Q: The target is a CdiI immunity protein domain-containing protein from Pseudomonas.

Target sequence: MNKDYPKLQQFLSGYFNQDWVDEYSNADEVIANYLSEAPAETIELTKLELAKLIFANLPEPQLQNLLFLEIGCGYYYPHKWPSGTLWLNHIFRKLDKHSPNITK

Starting binder: SIKDKLSPEEKKELDRLYLLRASNQSYILEEIAKNGEEAFEDEEVREKIAKLMEYTAEAAEILFNN

Computed backbone of the complex, before any changes:
């Protein structure tokens, strides 16, 4: 378990597991399914951890090492996204739009 | 470059978005410097973060999906 990003790790490694392409057509479907299943408190903690990781301002190579090797995310975002930070920004916005009243 | 292909209106909007991003980012970074990770629990910081994420996405749309 990653000590700095435990909720984000549960999301990324659990939902973007090695076999995710067998159940989902694209990454946004994975995010939508997570949002349909996760408790609101869990979603808010994941949003907080996303913000913390984005503001850690890791260079792209270090961010990839964290996401792919330490956290174990099974989605290779560089195929569709110019950077990990932009992909994480996208995830944050999806989660935020799902629970806008909590972000006040 | 991608920026050279943008219309005058798109360049103007990008400049506006970068200024708005910078304003929100400055506030957030100052609060992190003062309070460390506790800054992320502050409601105003969270609001600024959400705004920054929106401006970032809007700018990326202009730059990469133009």
């Amino acid at each position: 378990m990653n000590k700095d990003y435990p909720k984000l790790q549960q999301f990324l490694s659990g939902y973007f597991n090695q076999d995710w392409v067998d159940e989902y057509s694209n990454a946004d479907e994975v995010i939508a399914n997570y949002l349909s299943e996760a408790p609101a408190e869990t979603i808010e903690l994941t949003k907080l951890e996303l913000a913390k990781l984005i503001f850690a301002n890791l260079p792209e190579p270090q961010l990839q090492n964290l996401l792919f090797l330490e956290i174990g995310c099974g989605y290779y975002y560089p195929h569709k996204w110019p950077s990990g930070t932009l992909w994480l920004n996208h995830i944050f916005r999806k989660l935020d739009k799902h629970s806008p009243n909590i972000t006040k | 470059s991608i920026k050279d292909k943008l219309s005058p209106e798109e360049k103007k909007e990008l400049d506006r978005l970068y200024l708005l991003r910078a304003s929100n980012q400055s506030y957030i970074l100052e609060e992190i410097a003062k309070n460390g990770e506790e800054a992320f629990e502050d409601e105003e910081v969270r609001e600024k973060i959400a705004k920054l994420m929106e401006y970032t996405a809007e700018a990326a749309e202009i730059l990469f999906n133009n």

A: All structures and binding outcomes here are computed predictions, not measurements.

Q: What does E43P/R46K/F64Y do to the starting binder?

A: It ranks far lower, so the start remains the parent, the design that mutations build on. In the parent, binder E43 and R46 graze target T103 and L48, and F64 rests on target P82 and L86. The variant has no reliable placement, so contacts cannot single out a cause.

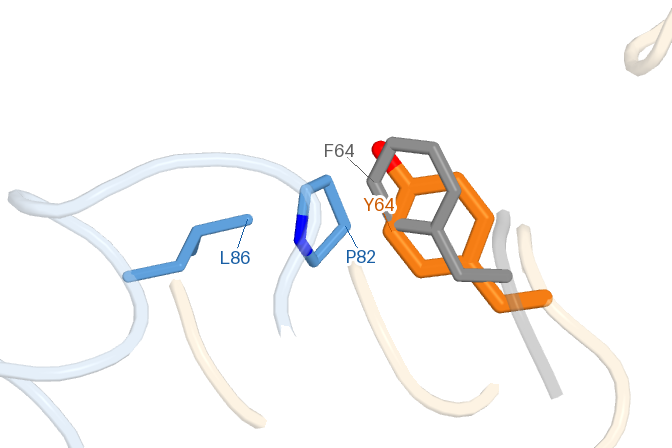
F64Y laid onto the parent's pose near target P82 and L86, with the old side chain gray, the new one orange and target residues blue. The close-ups each come from a single predicted structure, whose polar contacts are dashed; the text follows the consensus of the predictions, so the two can differ.

Q: What about E43Y/E47A/M53L?

A: Predicted affinity falls sharply, again without a dependable pose, and the parent stays. Binder E43 and E47 contribute little contact, but M53 lies against target I54, N89 and F92, with a backbone hydrogen bond to N89. Branched leucine may fit there less well than flexible methionine, though that change is not isolated.

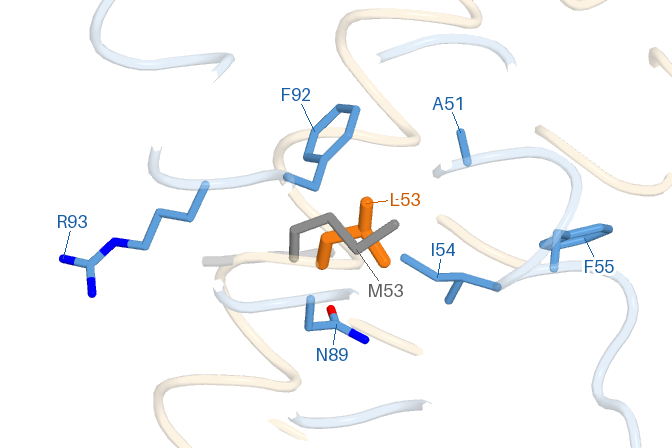
M53L among target A51, I54, F55, N89, F92 and R93.

Q: And E43P/F64S?

A: The predicted effect is strongly negative, so it is dropped. Neither new residue holds a contact, the binder shifts, and its A60 leaves target L86. Small, polar serine probably cannot replace phenylalanine's cover over the nonpolar target P82 and L86, although the proline may contribute.

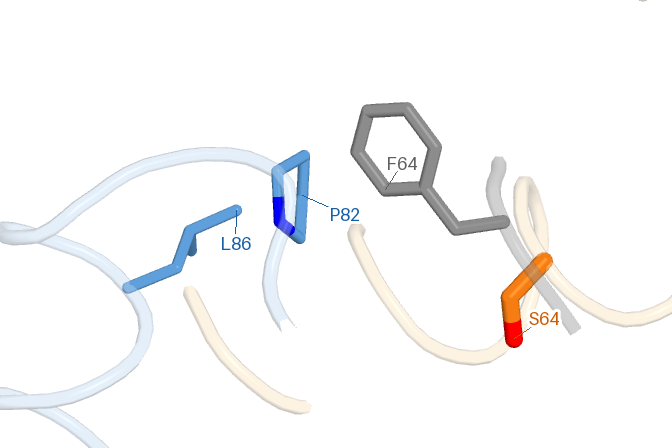
F64S with target P82 and L86.

Q: How does I28V/R46M/A50Q fare?

A: It is predicted to bind much worse and is set aside. Binder V28 still meets target F55, and M46 trades a brush with target L48 for packing on F92. Q50 presses on target F92 and D96, which alanine only grazed, and hydrogen-bonds to D96. These added contacts do not explain the loss.

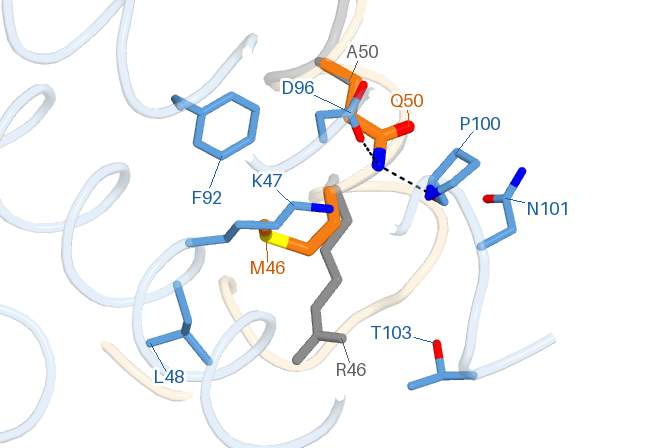
A50Q and R46M near target K47, L48, F92, D96 and N101.

Q: What happens with L29K/E54Q?

A: This pair is expected to hurt badly, leaving the parent unchanged. Binder L29, on the first helix, covers target F55, whereas lysine only skims target N57. Neutral Q54, on the third helix, loses glutamate's salt bridge to target R93. Either loss could matter.

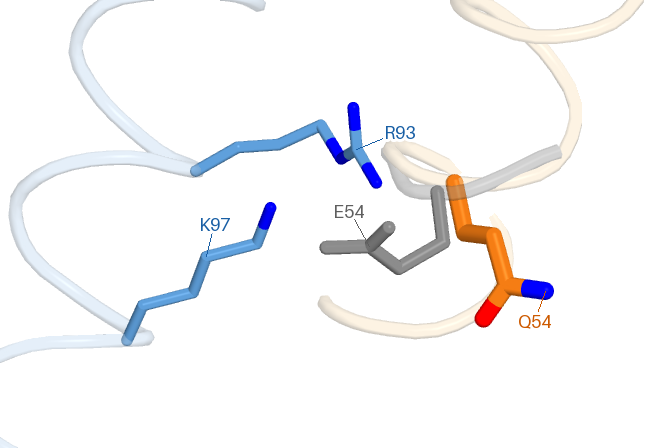
E54Q beside target R93 and K97.

Q: Does E43D/E47Y/F64Y change anything?

A: It ranks about level, and the parent is retained. Binder D43 and Y47 make no lasting contact, while Y64 sits on target P82 and L86 as phenylalanine does. An aromatic ring seems sufficient there, so F64Y alone is unlikely to explain the first variant's fall.

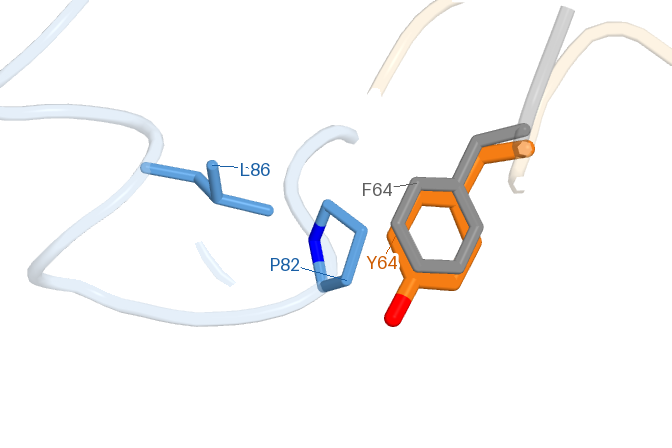
F64Y against target P82 and L86.

Q: What comes of M53F/E54D?

A: Predicted affinity rises, and this becomes the parent. Binder F53 keeps methionine's contacts and also reaches target A51 and F55, plausibly filling the hydrophobic patch more fully. D54 packs less against target R93 but keeps that salt bridge and adds another to K97. The mutations arrive together, so neither gets sole credit.

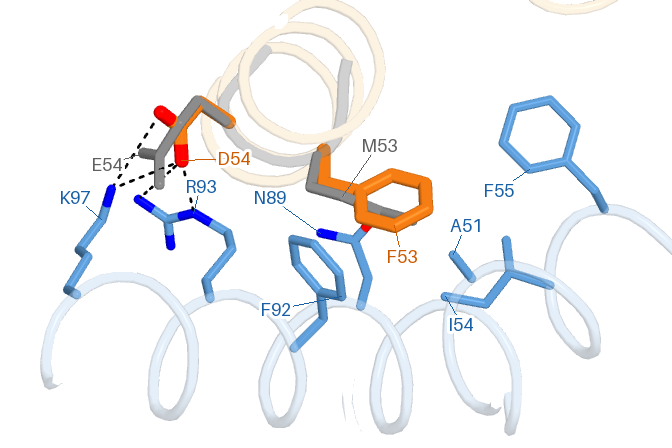
M53F and E54D with target A51, I54, F55, N89, F92, R93 and K97.

Q: What does E43P/F64Y do on this parent?

A: The predicted effect is neutral, so it is not kept. Binder position 43 stays clear of the target, and Y64 covers target L86 as well as P82. Tolerance of this pair casts suspicion on R46K and F64S in the earlier proline variants, though their parent differed.

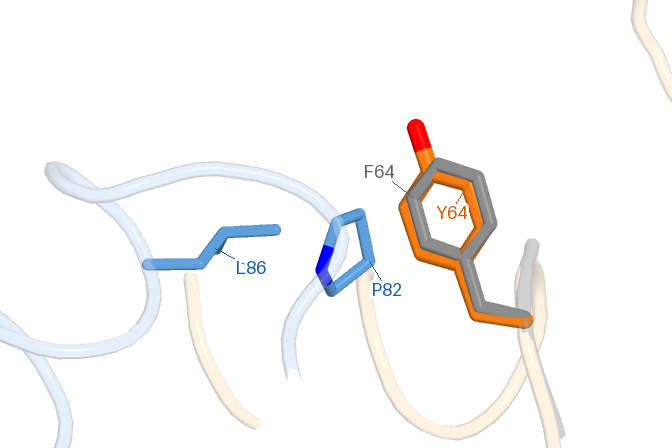
F64Y next to target P82 and L86.

Q: How about L19G/F53M/A57G?

A: The ranking hardly moves, and the parent stands. Binder position 19 is away from the interface. M53 gives up target A51 and F55, while binder I49 loses target F55 and A60 loses target L86. G57 only grazes target N89 and R93, where alanine packed on R93, and binder E61 gains a salt bridge to that arginine. Gains and losses may cancel.

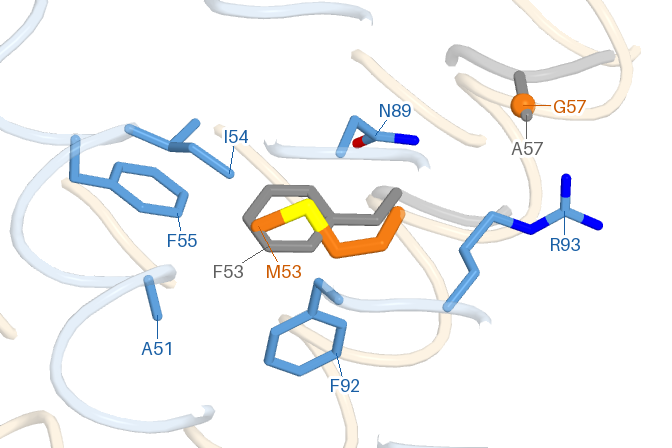
F53M and A57G near target A51, I54, F55, N89, F92 and R93.

Q: And E37Y/L52V/F53N?

A: It ranks far below the parent and is discarded. No trustworthy pose emerges. In the parent, binder E37 forms a salt bridge with target K52, and binder L52 and F53 both lean on target F55. Removing the charge, shortening the leucine and putting a polar amide into a hydrophobic patch could each contribute.

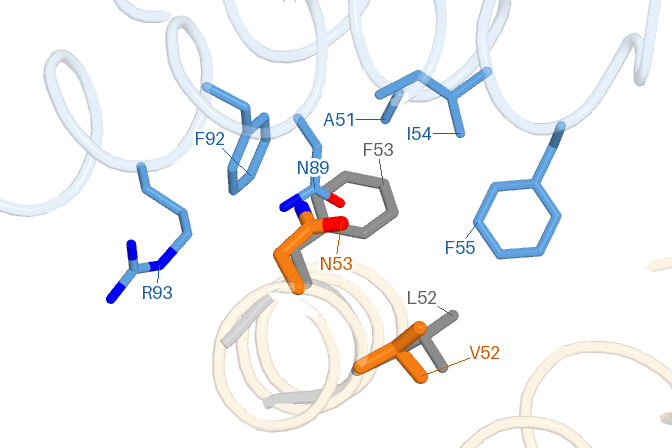
F53N and L52V laid onto the parent's pose near target A51, I54, F55, N89, F92 and R93.

Q: What is the result of A50S/A57G/N66V?

A: It is predicted to bind better and takes over as parent. Binder S50 hydrogen-bonds to target D96, which alanine only brushed, and terminal V66 settles on target W81, where asparagine held no contact. G57 again loosens against target R93 while binder E61 pairs with it, perhaps because the missing methyl leaves room. Binder D54 loses its bridge to target K97. Each mutation's share is unresolved.

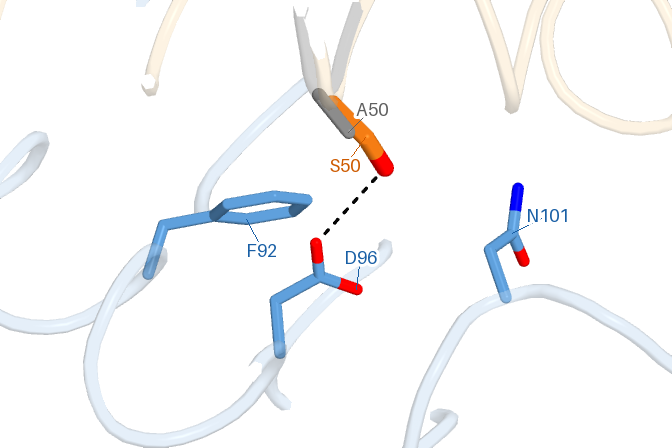
A50S near target F92, D96 and N101.

Q: What follows from I2P/Y27F/E38A?

A: Predicted affinity is essentially unchanged, and the parent carries on. None of these binder positions engages the target before or after, which probably explains the tolerance. Binder R46 does lose its packing on target N101, at no evident cost.

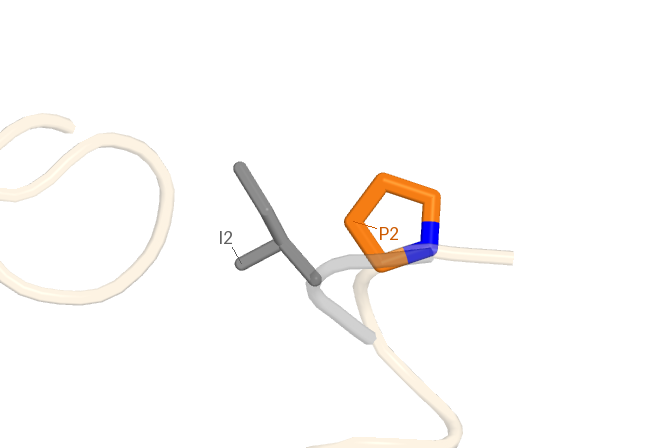
I2P, with no target residue close enough to be drawn.

Q: Where does N24T/I28V/F64Y land?

A: It ranks alongside the parent, which stays. Binder position 24 remains off the interface, V28 keeps target F55, and Y64 keeps target P82 and L86. Binder D54 regains target K97, while R46 loses target N101 and I49 loses target A51 and F92. With valine tolerated here, R46M or A50Q looks likelier to have caused the earlier drop involving I28V.

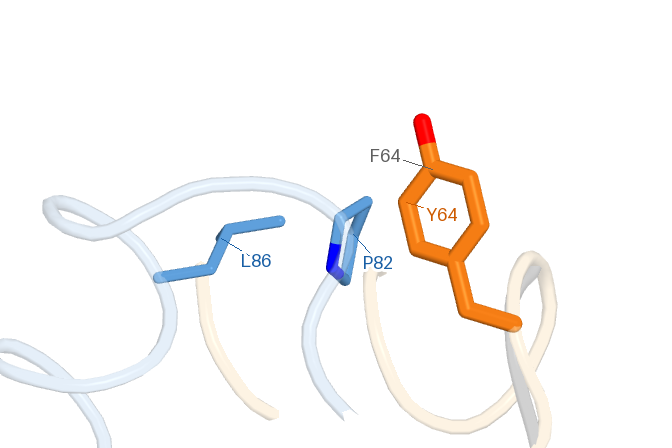
F64Y alongside target P82 and L86.

Q: What about F40M/E47M?

A: It is expected neither to help nor to hurt, and is not adopted. Binder M40, on the second helix, keeps target A51, K52 and F55 but releases L48, which binder E41 picks up. M47 moves from grazing target N101 to packing on K104. Binder R46 pairs with target E44 but also nears the like-charged target K47. Binder I32 leaves target F55, and E37 loses its salt bridge to target K52. The rearrangements apparently balance.

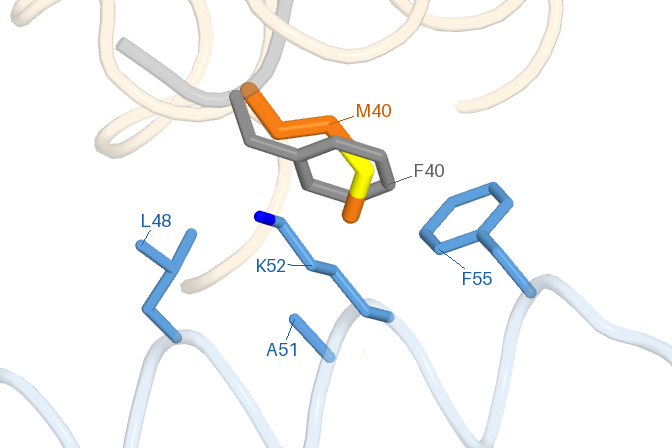
F40M with target L48, A51, K52 and F55.

Q: How does E30A/E37D/E43P compare?

A: Predicted binding holds steady, so the parent remains. Binder position 30 makes no contact, P43 drops a faint touch on target T103, and R46 loses target N101. The shorter D37 still lies against target K52 but forms no salt bridge, suggesting again that this bridge is dispensable.

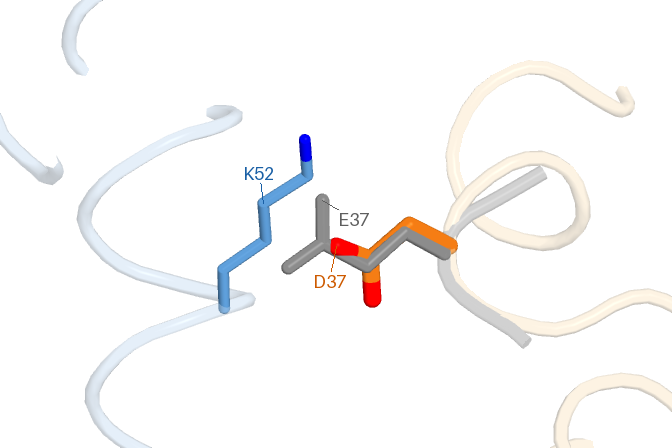
E37D beside target K52.

Q: And E43P/E47K/E58Q?

A: The ranking is much the same, and the variant is not carried forward. Binder P43 and K47 give up slight touches on target T103 and N101, and Q58 skims target R93 as glutamate does. These acids seem too peripheral for their charge to matter much.

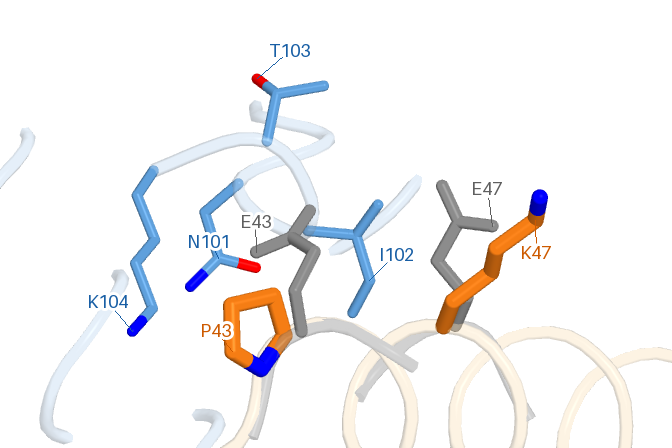
E43P and E47K near target N101, I102, T103 and K104.

Q: Which design is best overall?

A: The one carrying A50S/M53F/E54D/A57G/N66V, which ranks higher than the start and has a confidently predicted interface.

Its sequence: SIKDKLSPEEKKELDRLYLLRASNQSYILEEIAKNGEEAFEDEEVREKISKLFDYTGEAAEILFNV

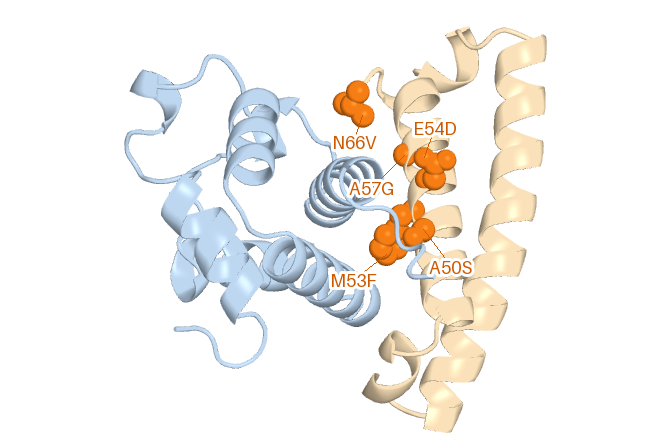
The final complex, with the target pale blue, the binder pale orange and side chains that differ from the start as orange spheres.

Q: What does this target want from a binder?

A: The predictions favor hydrophobic cover over target F55 and nearby A51, I54 and F92, supplied by binder I28, L29, I32, F40, I49, L52 and F53. Phenylalanine at 53 reaches most of that patch, though methionine is workable. Valine at 28 and methionine at 40 are tolerated. Target P82 and L86 suit an aromatic ring at binder 64, and target W81 accepts valine at 66.

Around these patches, the predictions favor acids at binder 54 and 61 facing target R93, with glycine at 57, and a small hydrogen-bonding serine at 50 facing target D96. Binder positions 43 and 47 accept varied side chains.

The changes to avoid are polar or charged replacements at binder 29, 53 and 64, and removal of the charge at 54. Replacing R46, or using glutamine at 50, valine at 52 or leucine at 53, also calls for caution. Each warning is an inference from variants carrying several mutations.